The target is a Fic family protein from Francisella orientalis, or possibly one domain of it.

Target sequence: MLEIRNAIKVYDTFNTLNYKSEEDFIKTHLLLMTGLVDEIGCYRSGSVDVMFGSDVIHVAPLSKKLPHLMSDLFNWISNIDEHPLISSCIFHYEFEFIHPFADGNGRMGRLWQSLILS

The starting design is a 79-residue minibinder: QPEKSADEILEEFDEMEDYIDFVTVVPVGEPDPDGATIYILGVIVESPDGYRLFYITLEREYDDDSLSFHLVALKEVSR

The two are predicted to dock like this:
Amino acid sequence: MLEIRNAIKVYDTFNTLNYKSEEDFIKTHLLLMTGLVDEIGCYRSGSVDVMFGSDVIHVAPLSKKLPHLMSDLFNWISNIDEHPLISSCIFHYEFEFIHPFADGNGRMGRLWQSLILS
Amino acid sequence: QPEKSADEILEEFDEMEDYIDFVTVVPVGEPDPDGATIYILGVIVESPDGYRLFYITLEREYDDDSLSFHLVALKEVSR
């Protein structure tokens, strides 16, 4: 299954990834989602709603805001002096709130949280 | 059981860090659509020995392109 094969490739590179690097983050999305969806390795150009079950929790930020919001998030994680449990949970939640990819945000959030905790 | 302090919880986490399989984060309660200042995260930590549940209460600030968070409380929920 292509999804599993992509995940294995990402897992094989885990020790080379820098969790503070937005570049590594975007490249990882490309690897993880290659062949599964069209808009990969880049932030979304359209609007999305963040869902809990069938309920819309919030409307994610406009796509024009994404470069700034994600840069701020990565600046924050790069400079924070906080326990990894706390910082990884904050990163995970903030990333999901921003919802910067067209697809694969759930998988990326879980993967990056694991990277921060490693 | 006695309620553990945030520092005690974090020390225990440091001791078990190598045994953790997954950490799941869910919002608890409704986020403020106008940029909430205080919110709570539910945290599920899974290991081969079972799972542990925590609430993290945070104060979020976004001021002049500077993002910061302040830990208000960290509590473990008994199983």
């Amino acid at each position: 299954m292509l999804e599993i094969r992509n995940a294995i490739k990402v897992y094989d590179t885990f020790n080379t990834l820098n969790y503070k690097s937005e570049e590594d983050f975007i490249k990882t999305h490309l690897l993880l989602m290659t062949g599964l969806v069209d808009e990969i390795g880049c932030y979304r150009s359209g609007s999305v709603d963040v869902m809990f079950g069938s309920d819309v929790i919030h409307v994610a930020p406009l796509s024009k805001k994404l470069p700034h919001l994600m840069s701020d998030l990565f600046n924050w994680i790069s400079n924070i002096d906080e326990h990894p449990l706390i910082s990884s949970c904050i990163f995970h939640y903030e990333f999901e709130f921003i919802h910067p990819f067209a697809d694969g945000n759930g998988r990326m959030g879980r993967l990056w949280q694991s990277l921060i905790l490693s | 059981q006695p309620e553990k302090s945030a520092d005690e919880i974090l020390e225990e986490f440091d001791e078990m860090e190598d045994y953790i399989d997954f950490v799941t984060v869910v919002p608890v309660g409704e986020p403020d659509p106008d940029g909430a200042t205080i919110y709570i995260l539910g945290v599920i930590v899974e290991s081969p020995d079972g799972y542990r549940l925590f609430y993290i209460t945070l104060e979020r600030e976004y001021d002049d392109d500077s993002l910061s968070f302040h830990l208000v409380a960290l509590k473990e929920v008994s199983r």

The site is a largely helical surface, where the target's Trp76, Leu85, Ile86, Cys89, Ile90 and Tyr93 offer hydrophobic contacts and its Asp72, His83 and Glu94 offer polar ones. The binder meets it with a helix and four strands. All structures and binding effects here come from computation, not measurement. Each candidate is made by substituting binder residues in the running best, initially the starting design.

Q: What follows from changing valine 23 to isoleucine and proline 31 to valine?

A: Predicted binding is about the same, so neither is kept. On strand 1, the larger Ile23 meets the target's Gln113 and Leu117 just as valine does. Loop position 31 has no stable target contact either way.

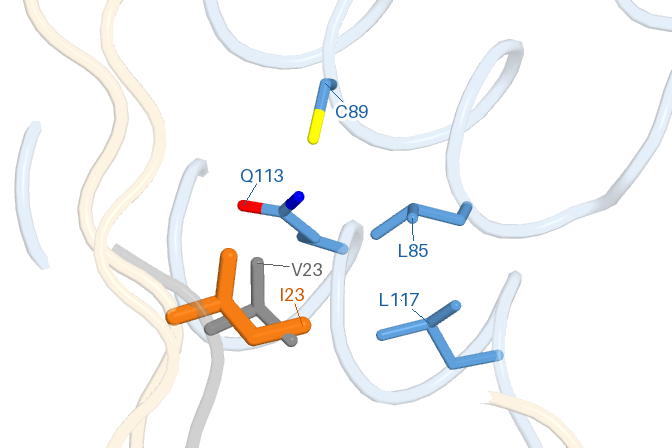
Valine 23 (gray) to isoleucine (orange), with target Leu85, Cys89, Gln113 and Leu117 (blue). These views use one predicted model apiece and draw its polar contacts as dashes; the description keeps to bonds found in a majority of the models.

Q: What about aspartate 7 to glutamate with phenylalanine 13 to tyrosine?

A: This helix pair leaves modelled binding level and is set aside. Position 7 stays off the interface. Tyr13 keeps the ring's contacts with target His83 and Leu85 but loses Leu117, and some packing elsewhere lapses without evident cost.

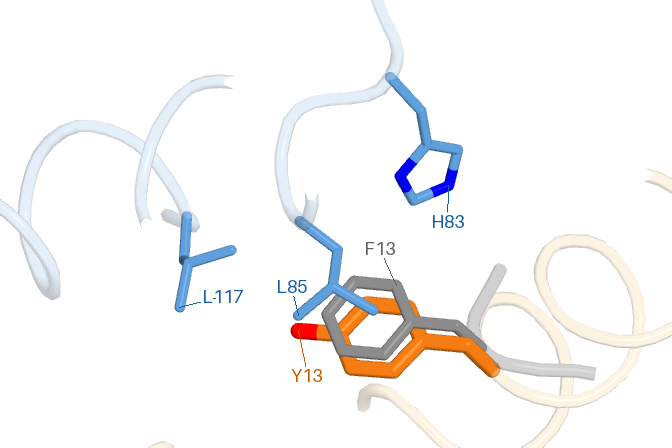
Phenylalanine 13 to tyrosine, with target His83, Leu85 and Leu117.

Q: How do aspartate 14 to glutamate and phenylalanine 69 to tyrosine fare?

A: They are predicted to diminish binding and are dropped. In the running best, Asp14 on the helix hydrogen-bonds to target His83, while Phe69 on strand 4 lies against target Trp76, Ile90 and Glu94. The longer acid or the added hydroxyl may fit poorly, but the candidate cannot be placed reliably enough to tell.

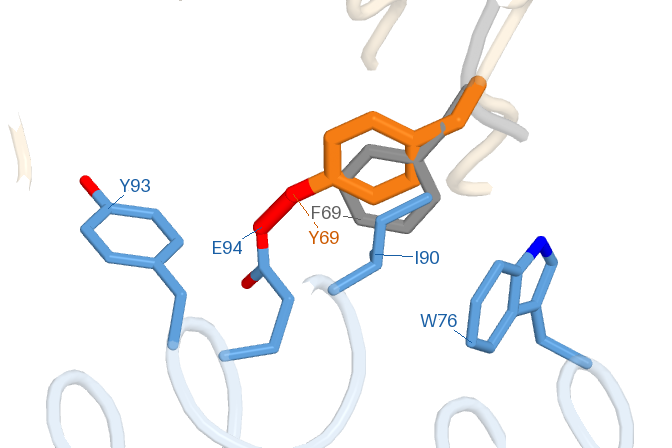
Phenylalanine 69 to tyrosine, with target Trp76, Ile90, Tyr93 and Glu94.

Q: And aspartate 14 to leucine with leucine 41 to methionine?

A: Computed binding diminishes, and the running best stands. Leucine's side chain cannot hydrogen-bond to target His83, and flexible methionine replaces a strand 2 residue seated against target Cys89 and Tyr93. Either might matter, since no trustworthy bound arrangement emerges.

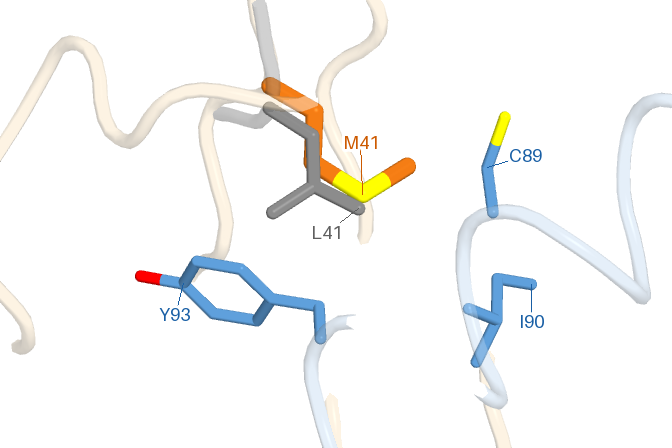
Leucine 41 to methionine, with target Cys89, Ile90 and Tyr93.

Q: What does valine 23 to isoleucine do alongside serine 66 to valine?

A: The pair is predicted to boost binding and becomes the running best. Ile23 again keeps valine's partners, target Gln113 and Leu117, while position 66 on strand 4 has none before or after. Because Ile23 brings no gain in its earlier pairing, valine's preference for strands may be helping at 66, though that substitution is never tested alone.

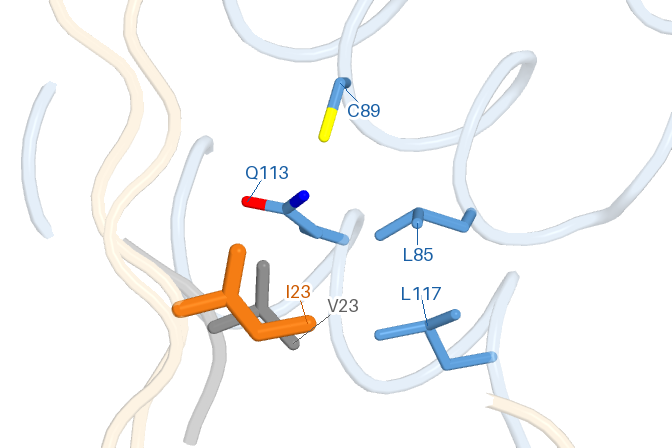
Valine 23 to isoleucine, with target Leu85, Cys89, Gln113 and Leu117.

Q: What comes of proline 27 to glycine and proline 33 to leucine?

A: Expected binding hardly moves, so both prolines stay. On strand 1, Pro27 rests against target Phe52 and Tyr93, whereas glycine only grazes Tyr93. A new hydrogen bond from the binder's Gly29 backbone to that tyrosine may compensate. In the loop, Leu33 inherits proline's contact with target Phe97.

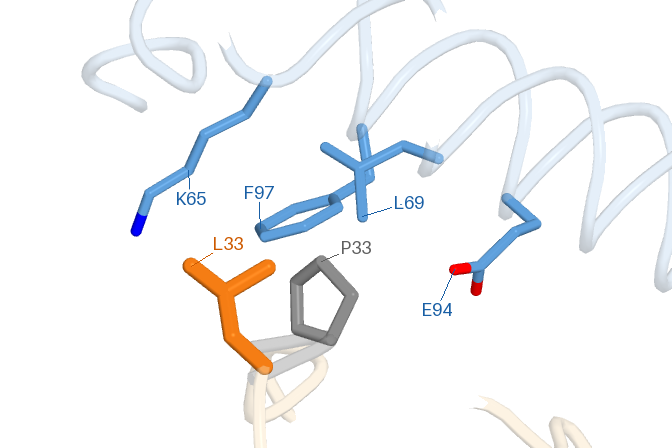
Proline 33 to leucine, with target Lys65, Leu69, Glu94 and Phe97.

Q: How about glutamine 1 to asparagine with proline 33 to phenylalanine?

A: The prediction is essentially unchanged, and neither is adopted. The terminal residue has no lasting target contact in either form. Phe33 loses proline's contact with target Phe97, which suggests that this loop contact contributes little.

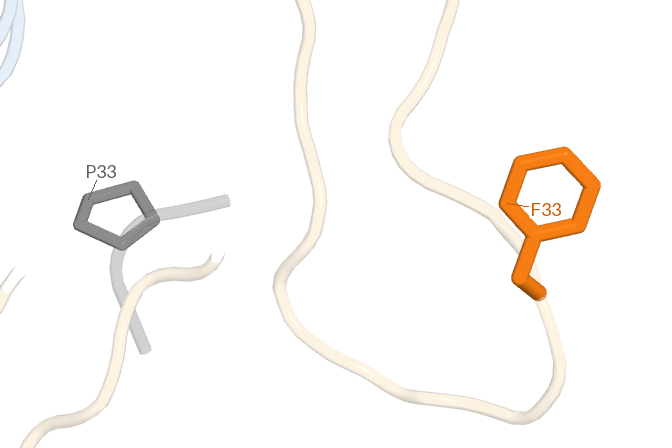
Proline 33 to phenylalanine, with the old binder overlaid on the new pose and no target residue close enough to draw.

Q: What happens with phenylalanine 13 to proline and tyrosine 62 to asparagine?

A: This candidate is predicted to diminish binding and is discarded. Pro13 touches target Pro84 in place of His83, Leu85 and Leu117. On strand 3, the short Asn62 loses tyrosine's hydrogen bond and packing with target Asp72. New contacts appear elsewhere, but the bond from binder Asp14 to target His83 also goes, perhaps because proline distorts the helix.

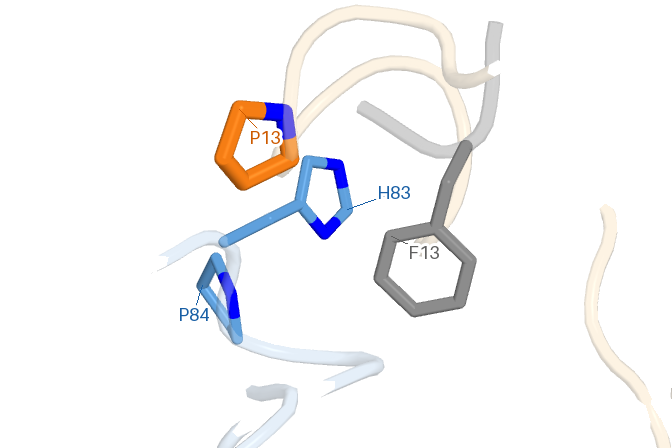
Phenylalanine 13 to proline, with target His83 and Pro84 and the old binder overlaid on the new pose.

Q: Where do glutamate 17 to histidine and proline 27 to phenylalanine lead?

A: Modelled binding holds steady, so the running best remains. On the helix, Glu17 only brushes target Leu117, whereas His17 hydrogen-bonds to its backbone. Phe27 gives up proline's contacts with target Phe52 and Tyr93. The gain and loss may cancel, or both may be minor.

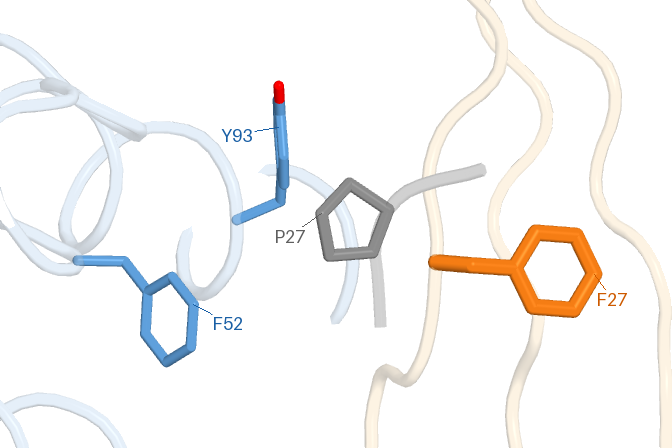
Proline 27 to phenylalanine, with target Phe52 and Tyr93.

Q: What is the effect of valine 25 to phenylalanine with leucine 41 to isoleucine?

A: Diminished binding is predicted, and the pair is rejected. On strand 1, Phe25 trades target Cys89 for His92, Tyr93 and Glu96. Ile41 keeps target Tyr93 but exchanges Cys89 for Ile90. Both positions thus leave the cysteine, so a close fit there may matter more than a wider reach.

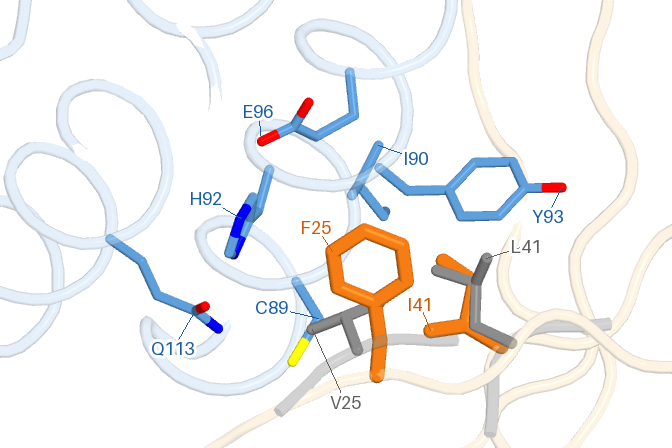
Valine 25 to phenylalanine and leucine 41 to isoleucine, with target Cys89, Ile90, His92, Tyr93 and Glu96.

Q: And valine 45 to isoleucine with phenylalanine 69 to methionine?

A: Together they boost predicted binding and are carried forward. On strand 2, Ile45 reaches target Leu85, which valine does not. Met69 retains target Trp76, Ile90 and Glu94 and adds a backbone hydrogen bond to Trp76, so its flexibility may let the strand settle. Binder Leu71 also gains target Ile86, while binder Leu41 shifts from target Cys89 to Ile90. Neither substitution can claim sole credit.

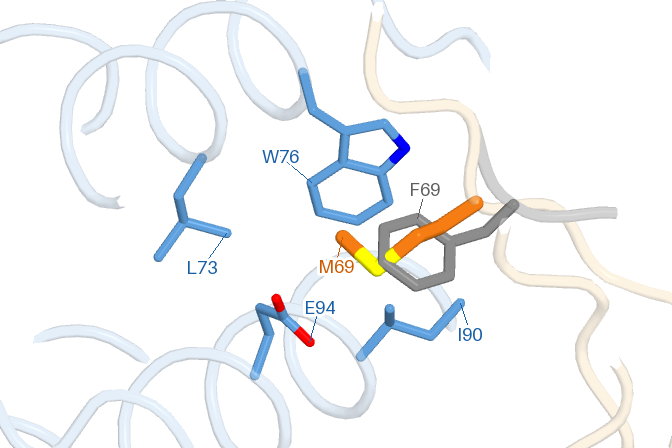
Phenylalanine 69 to methionine, with target Leu73, Trp76, Ile90 and Glu94.

Q: How do phenylalanine 13 to leucine and arginine 60 to asparagine fare?

A: They are predicted to diminish binding sharply, and neither is kept. The candidate has no dependable placement on the target. It lacks both the ring that meets target His83, Leu85 and Leu117 and the positive charge on strand 3 that forms a salt bridge with target Glu94. Either loss could be responsible.

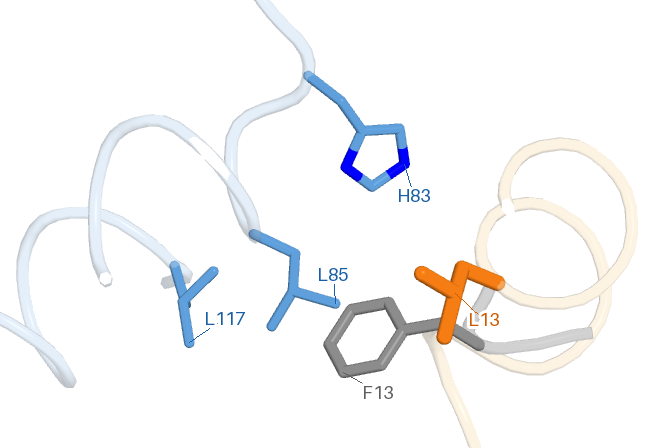
Phenylalanine 13 to leucine, with target His83, Leu85 and Leu117.

Q: What follows from glutamate 30 to isoleucine and phenylalanine 54 to leucine?

A: A boost in computed binding makes this the running best. Loop position 30 loses a faint contact with target Ile57. On strand 3, Leu54 newly grazes target Leu85, while binder Ile45 lets go of it. These contacts do not explain the gain.

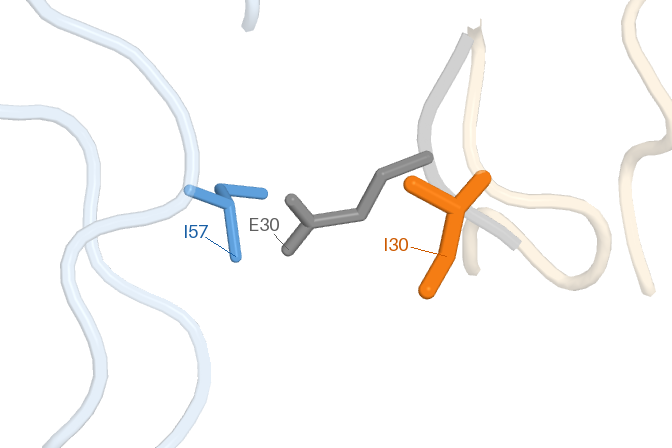
Glutamate 30 to isoleucine, with target Ile57.

Q: What about leucine 58 to valine with valine 72 to isoleucine?

A: These are expected to boost binding, and both are retained. On strand 3, Val58 still meets target Ile90, while position 72 on strand 4 remains without a stable partner. Elsewhere, binder Tyr39 hydrogen-bonds to target Glu94, binder Leu41 regains target Cys89, and binder Leu71 forms a backbone hydrogen bond to target Glu82. The pair may let the sheet seat more closely.

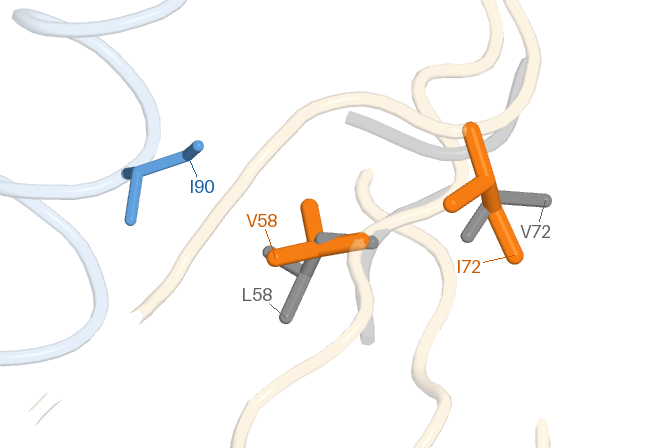
Leucine 58 to valine and valine 72 to isoleucine, with target Ile90.

Q: What do leucine 71 to aspartate and lysine 75 to glutamate do?

A: This strand 4 pair diminishes modelled binding and is dropped. Asp71 loses leucine's contact with target Ile86 and the backbone bond to Glu82, while position 75 stays off the interface. Hydrogen bonds to target Asp72 and Trp76 also vanish, despite new packing elsewhere. A carboxylate probably suits the hydrophobic patch poorly.

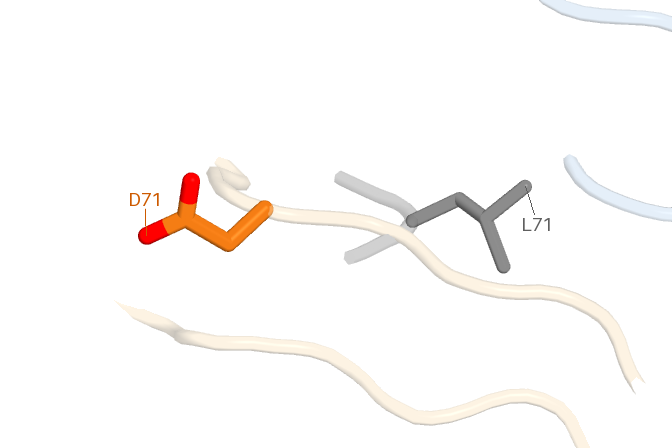
Leucine 71 to aspartate, with the old binder overlaid on the new pose and no target residue close enough to draw.

Q: How does phenylalanine 13 to tyrosine fare with aspartate 21 to leucine?

A: Little difference is predicted, and the running best stands. Tyr13 again holds target His83 and Leu85 without Leu117, suggesting that either ring serves here. Position 21 on strand 1 makes no lasting target contact before or after.

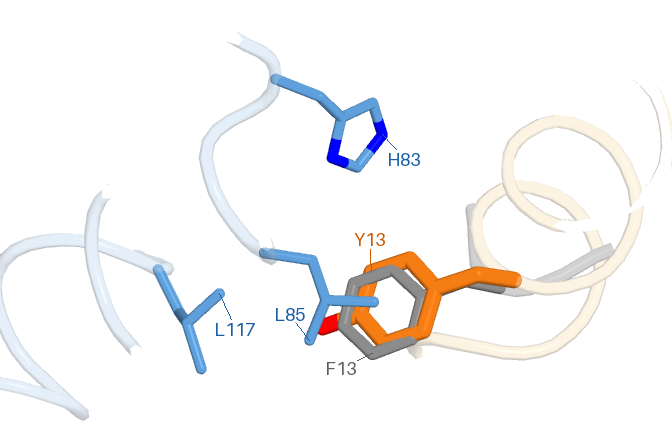
Phenylalanine 13 to tyrosine, with target His83, Leu85 and Leu117.

Q: What comes of valine 43 to serine and leucine 67 to phenylalanine?

A: Predicted binding diminishes greatly, so both are discarded. In the running best, Val43 on strand 2 covers target Cys89, and Leu67 on strand 4 lies against target Asp72. Serine may leave a polar gap, or phenylalanine may crowd its neighbours, but the candidate's placement is too uncertain to say.

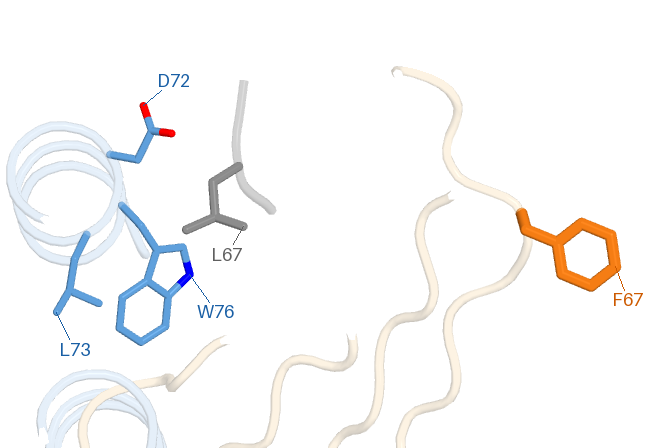
Leucine 67 to phenylalanine, with target Asp72, Leu73 and Trp76 and the candidate overlaid on the earlier design's pose.

Q: And tyrosine 55 to histidine with methionine 69 to leucine?

A: Computed binding is much the same, and neither is adopted. Position 55 on strand 3 stays out of contact. Leu69 reproduces methionine's packing against target Trp76, Ile90 and Glu94, along with the backbone bond to Trp76. The bond from binder Leu71 to target Glu82 lapses without evident cost.

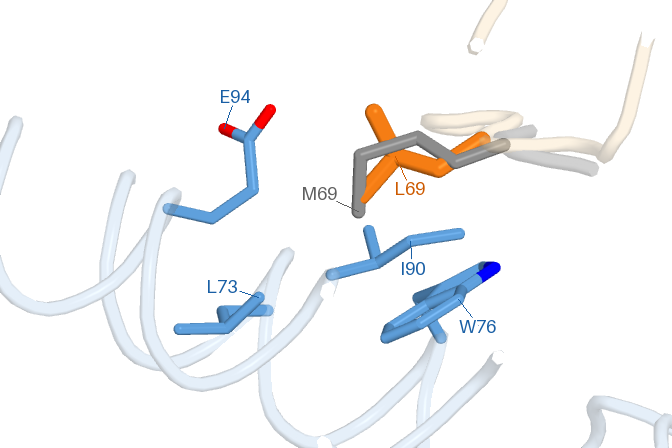
Methionine 69 to leucine, with target Leu73, Trp76, Ile90 and Glu94.

The overall best design carries Ile23, Ile30, Ile45, Leu54, Val58, Val66, Met69 and Ile72, which together are predicted to boost binding greatly over the start. Its interface is modelled with confidence.

Final sequence: QPEKSADEILEEFDEMEDYIDFITVVPVGIPDPDGATIYILGVIIESPDGYRLLYITVEREYDDDVLSMHLIALKEVSR

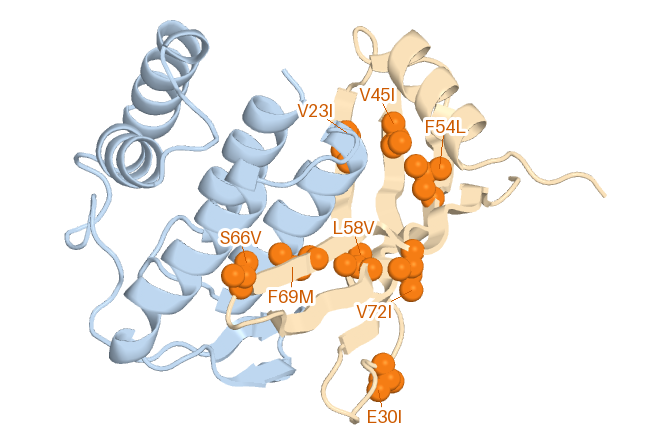
The whole final complex, with the target pale blue, the binder pale orange and side chains that differ from the start as orange spheres.

The predictions favor a binder whose sheet lays moderately sized hydrophobic side chains over the target's Ile86, Cys89, Ile90 and Tyr93. Binder Val25, Leu41, Val43, Ile56, Val58, Leu71 and Leu74 fill that role. They also favor methionine or leucine at binder position 69, against target Trp76, and phenylalanine or tyrosine at 13, against target His83 and Leu85. Around this core, the best design keeps matched polar groups: binder Asp14 for target His83, binder Tyr39 and Arg60 for target Glu94, and binder Tyr62 for target Asp72. Strand-friendly residues outside the interface may help too.

Because the substitutions come in pairs, what to avoid is an inference. The predictions disfavor candidates that put polar or charged groups at binder positions 43 or 71, bulky rings at 25 or 67, or tyrosine at 69, as well as those that remove the aromatic ring at 13 or replace Asp14, Arg60 or Tyr62.